The target is dihydrofolate reductase from Bacteriovoracaceae.

Target sequence: MVVAHGPKGEIGLGNKLLWHIPEDLKNFKKLTVGKMIVMGRKTYESIGRPLPDRANVVITRDTTFKPDGVIVIHDPMMAFDLALEAESDLEVDDFEMVVIGGGEIFNFFLPYTQKIYLSEVPYEGPADAFFPPVDYKEWEVLKKEEFKDFTFKILDRI

Starting binder: MSVEESRKEKMKFIQELMKEELKELGKEKKELKRKGASKKEIRKFYRKHIRFLLRKFQGKKNLTFEMIKQAFKIAMEKV

The predicted pose of the binder on its target:
């Protein structure tokens, strides 16, 4: 799971990002290239296009939604099926599935998530989308790195 | 208790929780091997039954996708 949130879990307002931080975008790219990314339709529409060099998976109930370059699923559990199929087809044991949002998608996948790549952004302002509450007693901090505009952490579930 | 010890205890808990399912799946893998199943067929078996375990144990707190995969793979290595 890859997320950037404010101090109170803020991730968006009106289907838009709350900030523009180029170094966080570089980290997001490094963490997701060559992997499967899983998102809700609102997050996909906010990005506006399929991201290159990644398998793009969008979860929606809309059976008419079929953009080019995107795998559409209607049951979030199918993301695990796609990841397992990719592991089988590529003959690897470590194919990664990366959940990238938004709030409903994060909430669904958090119980299944082993790692969170977290960018803590000092944000003060309105939000209508939030990252779900996390019990940090259940997570080990594997890495912490300070950047000019955010703090980066890797959390591994205990 | 250390983080490493906590993870070992959690893996033991998961294996006990899924014990009957893993036992039956081990029998199915053994039968596939007796019939001369290819590597591709064994990988399809793994995919199908990890998905089954995820759905059966859906909503159990602290059962991650990686933990269920690891518990299944550990059990199947004995077959």
């Amino acid at each position: 799971m890859v997320v950037a949130h404010g101090p109170k879990g803020e991730i968006g307002l009106g289907n838009k990002l709350l900030w523009h931080i180029p170094e966080d975008l570089k980290n997001f790219k490094k963490l997701t290239v060559g992997k499967m990314i899983v998102m809700g339709r609102k997050t996909y529409e906010s990005i506006g296009r399929p991201l290159p060099d990644r398998a793009n998976v969008v979860i929606t109930r809309d059976t008419t939604f079929k953009p080019d370059g995107v795998i559409v699923i209607h049951d979030p559990m199918m993301a695990f099926d796609l990841a397992l199929e990719a592991e089988s087809d590529l003959e690897v044991d470590d194919f990664e599935m990366v959940v990238i949002g938004g709030g409903e998608i994060f909430n669904f996948f958090l119980p299944y998530t082993q790692k969170i790549y977290l960018s803590e952004v000092p944000y003060e302002g309105p939000a209508d989308a939030f990252f779900p509450p996390v019990d940090y007693k259940e997570w080990e901090v594997l890495k912490k790195e300070e950047f000019k505009d955010f703090t980066f952490k890797i959390l591994d579930r205990i | 208790m250390s983080v490493e010890e906590s993870r070992k205890e959690k893996m033991k808990f998961i294996q006990e929780l899924m014990k009957e399912e893993l036992k039956e799946l081990g029998k199915e893998k053994k039968e596939l091997k007796r019939k001369g199943a290819s590597k591709k067929e064994i990988r399809k078996f793994y995919r199908k039954h990890i998905r089954f375990l995820l759905r059966k144990f859906q909503g159990k707190k602290n059962l991650t996708f990686e933990m269920i995969k690891q518990a299944f793979k550990i059990a199947m290595e004995k077959v």

All structures and outcomes here are computed predictions, not measurements.

Problem: Is the binder's Arg55→Tyr variant predicted to bind more strongly than the starting design?

Solution: No, it appears comparable, so the starting design remains the current lead. In binder helix 2, tyrosine gives up arginine's salt bridge to target Asp75 but still rests against target Met77, suggesting the bridge is dispensable.

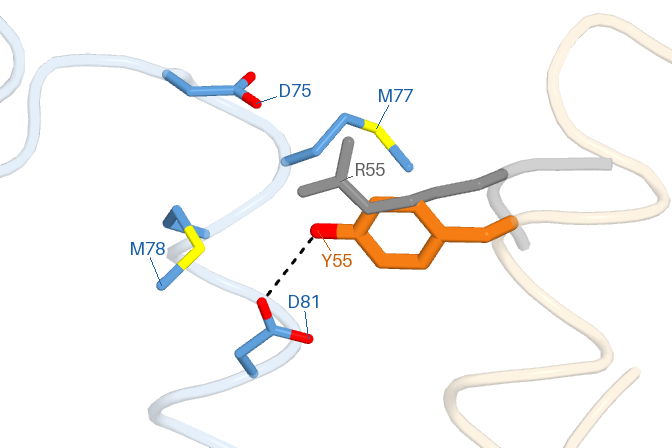
Arg55→Tyr near target Asp75, Met77 and Asp81, with the old side chain gray, the new one orange and target residues blue. In every panel, a dashed line is a polar contact in that particular model; the text counts only contacts that most of the models share.

Problem: Should the Gln58→Met variant be considered a downgrade from the current lead?

Solution: No, it is predicted to be a lateral move and is not kept. This loop glutamine only grazes the target, whereas methionine lies against target Met77, Phe80 and Tyr112. Binder Leu54 loses its contact with that phenylalanine, possibly cancelling the gain.

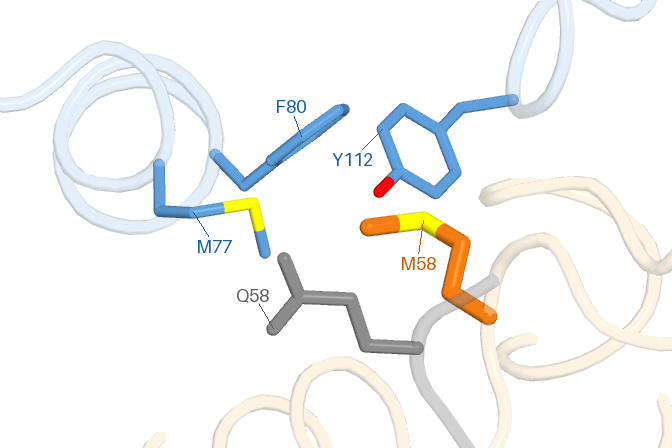
Gln58→Met near target Met77, Phe80 and Tyr112, with the old binder overlaid on the new pose.

Problem: Would Phe65→Leu disrupt binding to the target?

Solution: No, predicted binding looks undisturbed, and the lead stands. In binder helix 3, phenylalanine meets target Phe80 and Leu84 and shares a backbone hydrogen bond with Tyr112. The smaller leucine makes only glancing contact, but new bonds from binder Arg43 to target Val92 and Asp93 may compensate.

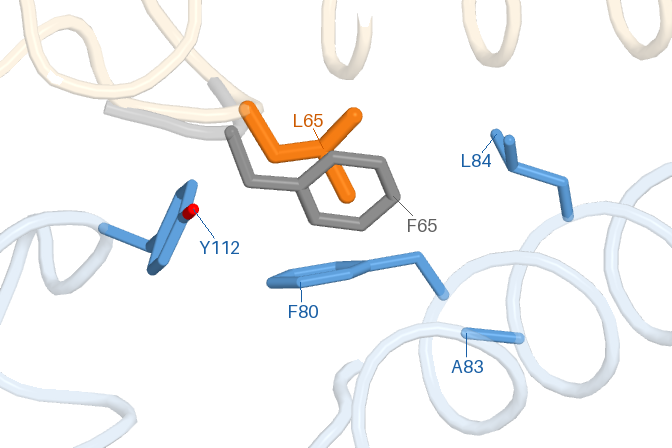
Phe65→Leu beside target Phe80, Leu84 and Tyr112.

Problem: Does Tyr46→Arg favour or disfavour binding?

Solution: It greatly favours predicted binding and becomes the current lead. Tyrosine, in helix 2, has no lasting target contact, while arginine forms salt bridges with target Glu87 and Asp93 and hydrogen-bonds to the latter's backbone. Binder Arg43 also engages this patch, although binder Lys73 loses its bridge there. Positive charge meeting an acidic surface probably explains the gain.

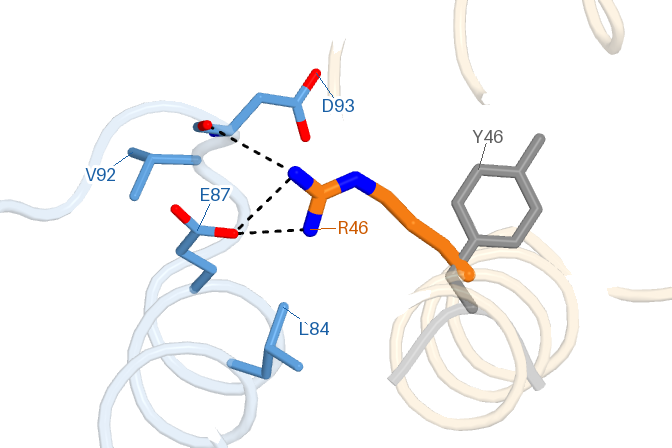
Tyr46→Arg beside target Glu87, Val92 and Asp93.

Problem: Is the variant with Arg43→Lys and Asn62→Arg predicted to bind more strongly?

Solution: No, it is expected to bind more weakly and is set aside. Binder Lys43 bridges to target Glu91 but lacks arginine's bonds to Glu87, Val92 and Asp93, and binder Arg46 also releases that aspartate. These losses may outweigh new salt bridges, including one from the binder's loop Arg62 to target Glu138, though neither change is tested alone.

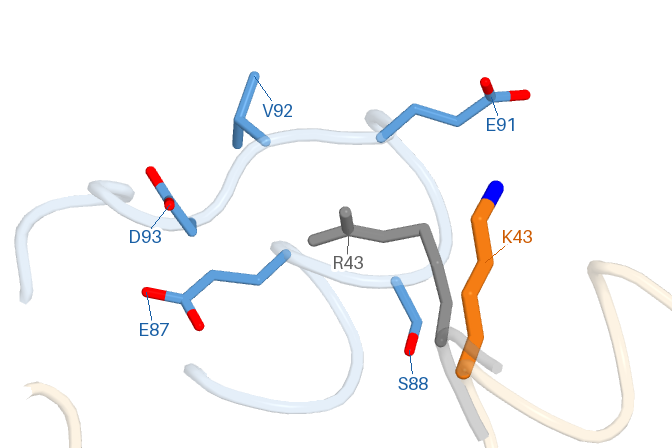
Arg43→Lys near target Glu87, Glu91 and Asp93.

Problem: Does the Gln58→Arg variant count as a downgrade?

Solution: No, it is essentially level in the prediction, and the lead holds. The loop side chain trades contact with target Met77 for Phe108, apparently an even exchange.

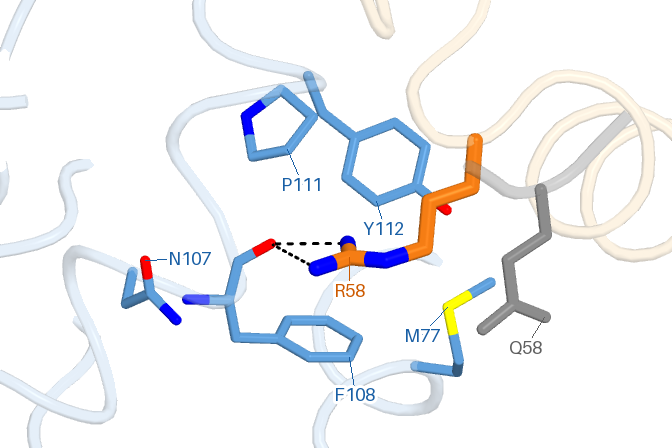
Gln58→Arg near target Met77, Phe108 and Tyr112.

Problem: Would Lys10→Tyr together with Asn62→Thr disrupt binding?

Solution: Yes, predicted binding is severely disrupted, and both are dropped. In the current lead, Lys10 in helix 1 brushes target Arg157 and Ile158, and binder Asn62 leans on that same arginine. The variant cannot be placed reliably on the target, so contacts do not reveal which change is responsible.

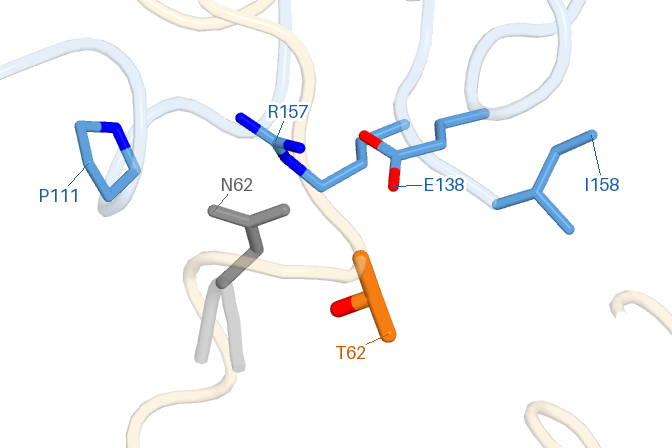
Asn62→Thr overlaid on the earlier pose, near target Glu138 and Arg157.

Problem: Is Arg7→Gly favourable or unfavourable for binding?

Solution: It is computed to be highly unfavourable and is rejected. From helix 1, arginine forms salt bridges with target Glu140 and Asp156, hydrogen-bonds to the Arg157 backbone and lies against Ile158. Glycine keeps none of these contacts and may also loosen the helix.

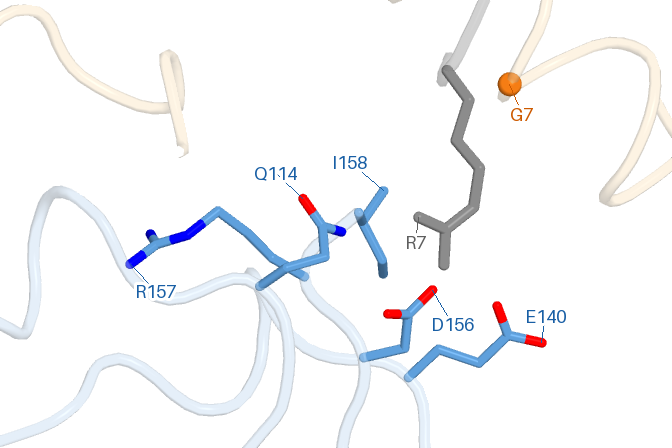
Arg7→Gly facing target Glu140, Asp156, Arg157 and Ile158.

Problem: Is the His49→Gly variant predicted to bind more strongly?

Solution: Yes, its modelled binding is stronger, and it becomes the current lead. Neither residue at this helix 2 position steadily touches the target, and binder Arg46 even loses its hydrogen bond to the target Asp93 backbone. The contacts do not explain the gain.

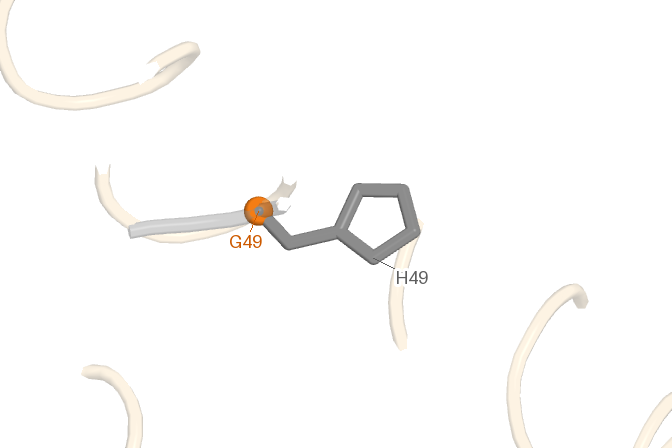
His49→Gly, with no target residue near enough to draw.

Problem: Should Asn62→Ile be considered a step down from the current lead?

Solution: No, the prediction is a sideways step, so asparagine stays. It hydrogen-bonds to target Glu138 and Arg157, whereas isoleucine makes no persistent contact. Those bonds therefore seem to contribute little.

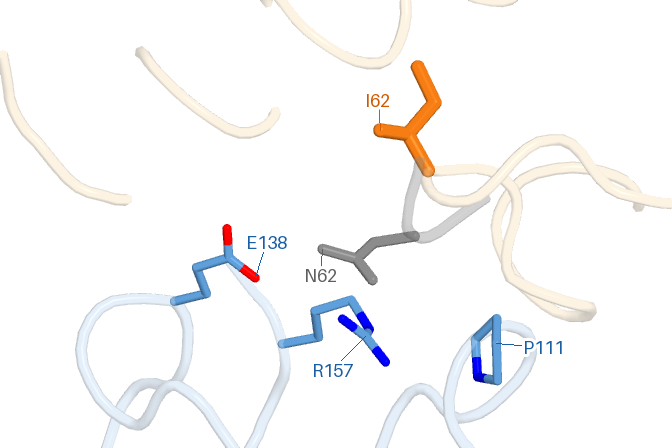
Asn62→Ile near target Glu138 and Arg157.

Problem: Would Thr64→Ser with Met67→Gln interfere with binding?

Solution: Yes, predicted binding suffers badly, and neither is kept. The binder's loop Thr64 nestles against target Tyr112 and Thr113 and hydrogen-bonds to Gln114, while binder Met67 in helix 3 only skims the surface. Threonine's closer contacts make it the likelier cause, but the variant has no dependable pose to confirm this.

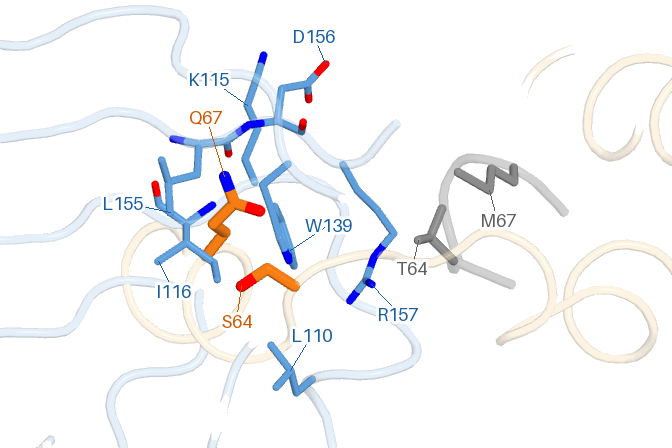
Thr64→Ser and Met67→Gln overlaid on the earlier pose, with target Lys115, Asp156 and Arg157.

Problem: Does combining Lys10→Arg with Arg55→Tyr favour or disfavour binding?

Solution: It favours predicted binding, and both changes enter the current lead. Binder Arg10 keeps lysine's hydrogen bond to the target Ile158 backbone. Binder Tyr55 replaces salt bridges to target Asp75 and Asp81 with hydrogen bonds to Asp81 and the Met77 backbone, lying against both residues. Tyrosine alone is neutral in the starting design, but that background differs, so neither change can claim the credit.

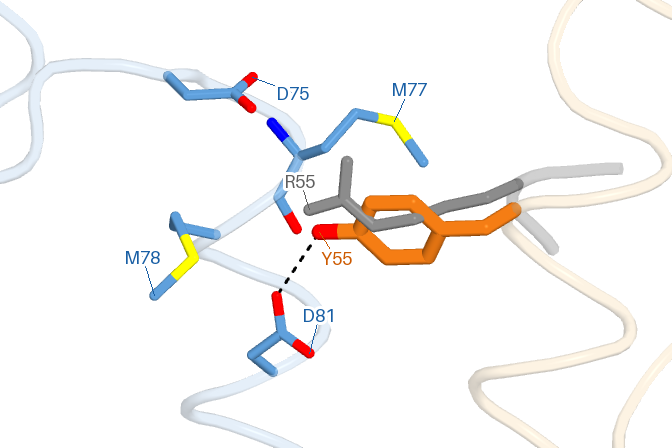
Arg55→Tyr beside target Asp75, Met77 and Asp81.

Problem: Is the variant with Arg7→Glu and Tyr55→Arg expected to bind more strongly?

Solution: No, it is predicted to bind far more weakly, and the lead stands. Binder Arg55 recovers its salt bridges, but binder Glu7 forfeits arginine's network and puts negative charge near target Asp156. That reversal is the likelier cause, though the pair does not isolate it.

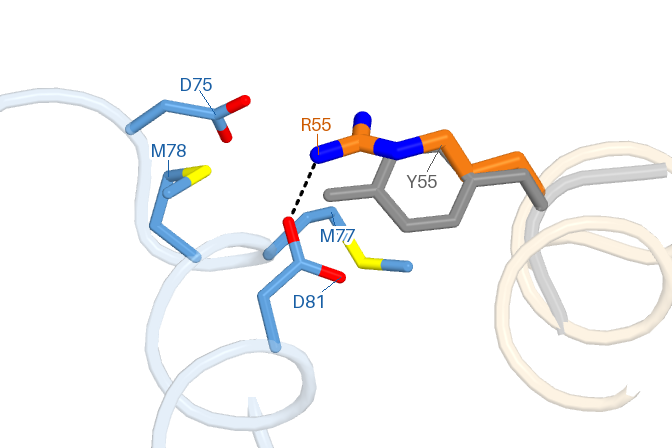
Tyr55→Arg beside target Asp75, Met77 and Asp81.

Problem: Is Val3→Leu with Glu66→Leu a downgrade from the current lead?

Solution: Yes, it is a large predicted downgrade and is discarded. Binder Val3 in helix 1 sits against target Glu140 and Ile158, and binder Glu66 in helix 3 against target Gln114. Extra bulk at the first or lost polarity at the second could matter, but no trustworthy pose emerges to distinguish them.

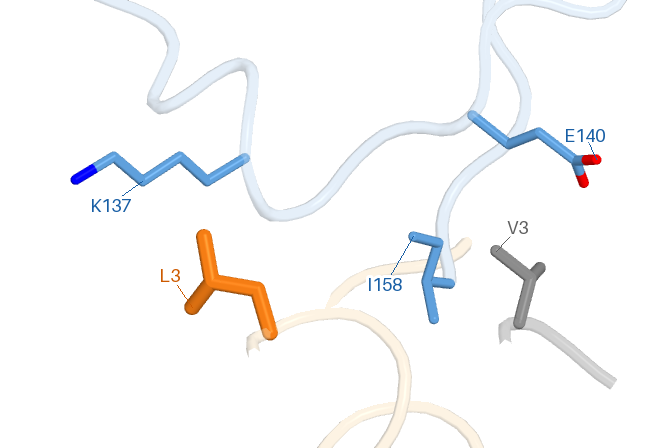
Val3→Leu overlaid on the earlier pose, near target Glu140 and Ile158.

Problem: Would Ser6→Glu disrupt binding?

Solution: No, modelled binding looks unchanged, and serine stays. The longer glutamate reaches from helix 1 to rest on target Ile158, which serine scarcely meets, but the added contact brings no evident benefit.

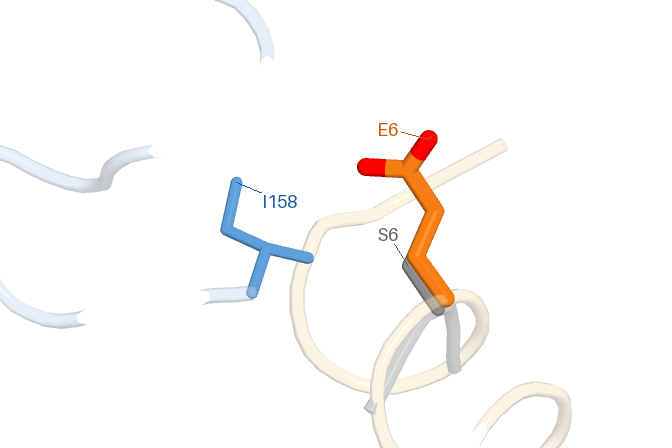
Ser6→Glu beside target Ile158.

Problem: Does Arg7→Asp with Glu66→Ala help or hinder binding?

Solution: It greatly hinders predicted binding and is not adopted. Aspartate would face the like charges of target Glu140 and Asp156, arginine's former partners, and alanine would offer target Gln114 less surface. Both explanations are inferences, since the variant's placement is uncertain.

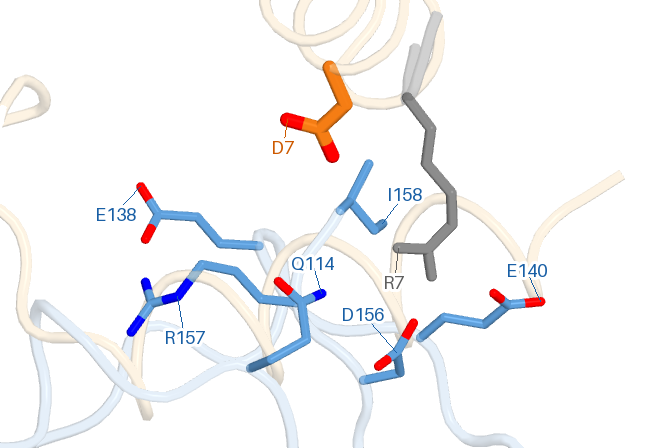
Arg7→Asp overlaid on the earlier pose, near target Glu140 and Asp156.

Problem: Is the Thr64→Ser variant predicted to bind more strongly?

Solution: No, its computed binding is far weaker, so threonine stays. Threonine fits against target Tyr112, Thr113, Gln114 and Arg157 and hydrogen-bonds to the glutamine. Serine retains the hydroxyl but lacks the methyl group, which may be needed for packing or to shape the binder loop. No reliable pose is available to show which.

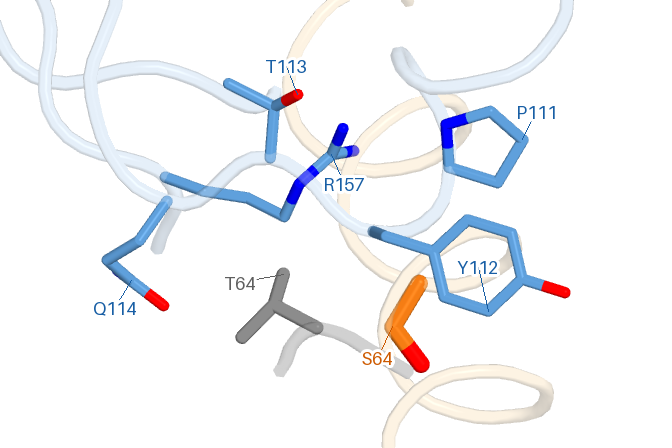
Thr64→Ser overlaid on the earlier pose, near target Tyr112, Thr113, Gln114 and Arg157.

The best design carries Lys10→Arg, Tyr46→Arg, His49→Gly and Arg55→Tyr. It is predicted to bind far better than the start, with a confidently modelled interface.

Final binder: MSVEESRKERMKFIQELMKEELKELGKEKKELKRKGASKKEIRKFRRKGIRFLLYKFQGKKNLTFEMIKQAFKIAMEKV

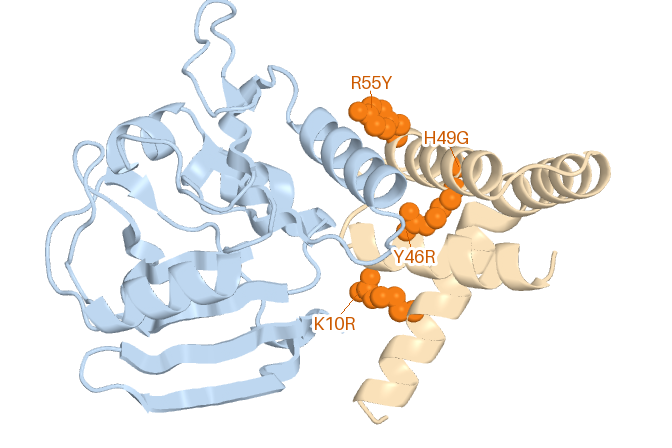
The final complex, with the target pale blue, the binder pale orange and side chains that differ from the start as orange spheres.

Against this target, the predictions favour arginines facing two acidic patches: binder Arg7 at target Glu140 and Asp156, and binder Arg43 and Arg46 at target Glu87 and Asp93. They also favour threonine at binder position 64, beside target Gln114. Hydrophobic binder residues Ile50, Leu54 and Phe65 cover target Met77, Phe80 and Leu84, with leucine tolerated at binder position 65. The binder's Arg10 and Tyr55 are favoured as a pair, and its Gly49 for reasons the contacts leave open.

Binder positions 6, 58 and 62 accept the single changes tried without gain, so an added contact does not guarantee improvement. The predictions argue most clearly against removing or reversing the charge of binder Arg7 and trimming binder Thr64 to serine. They also disfavour Arg43→Lys with Asn62→Arg, Lys10→Tyr with Asn62→Thr, and Val3→Leu with Glu66→Leu, although the effect of each member of these pairs is unresolved.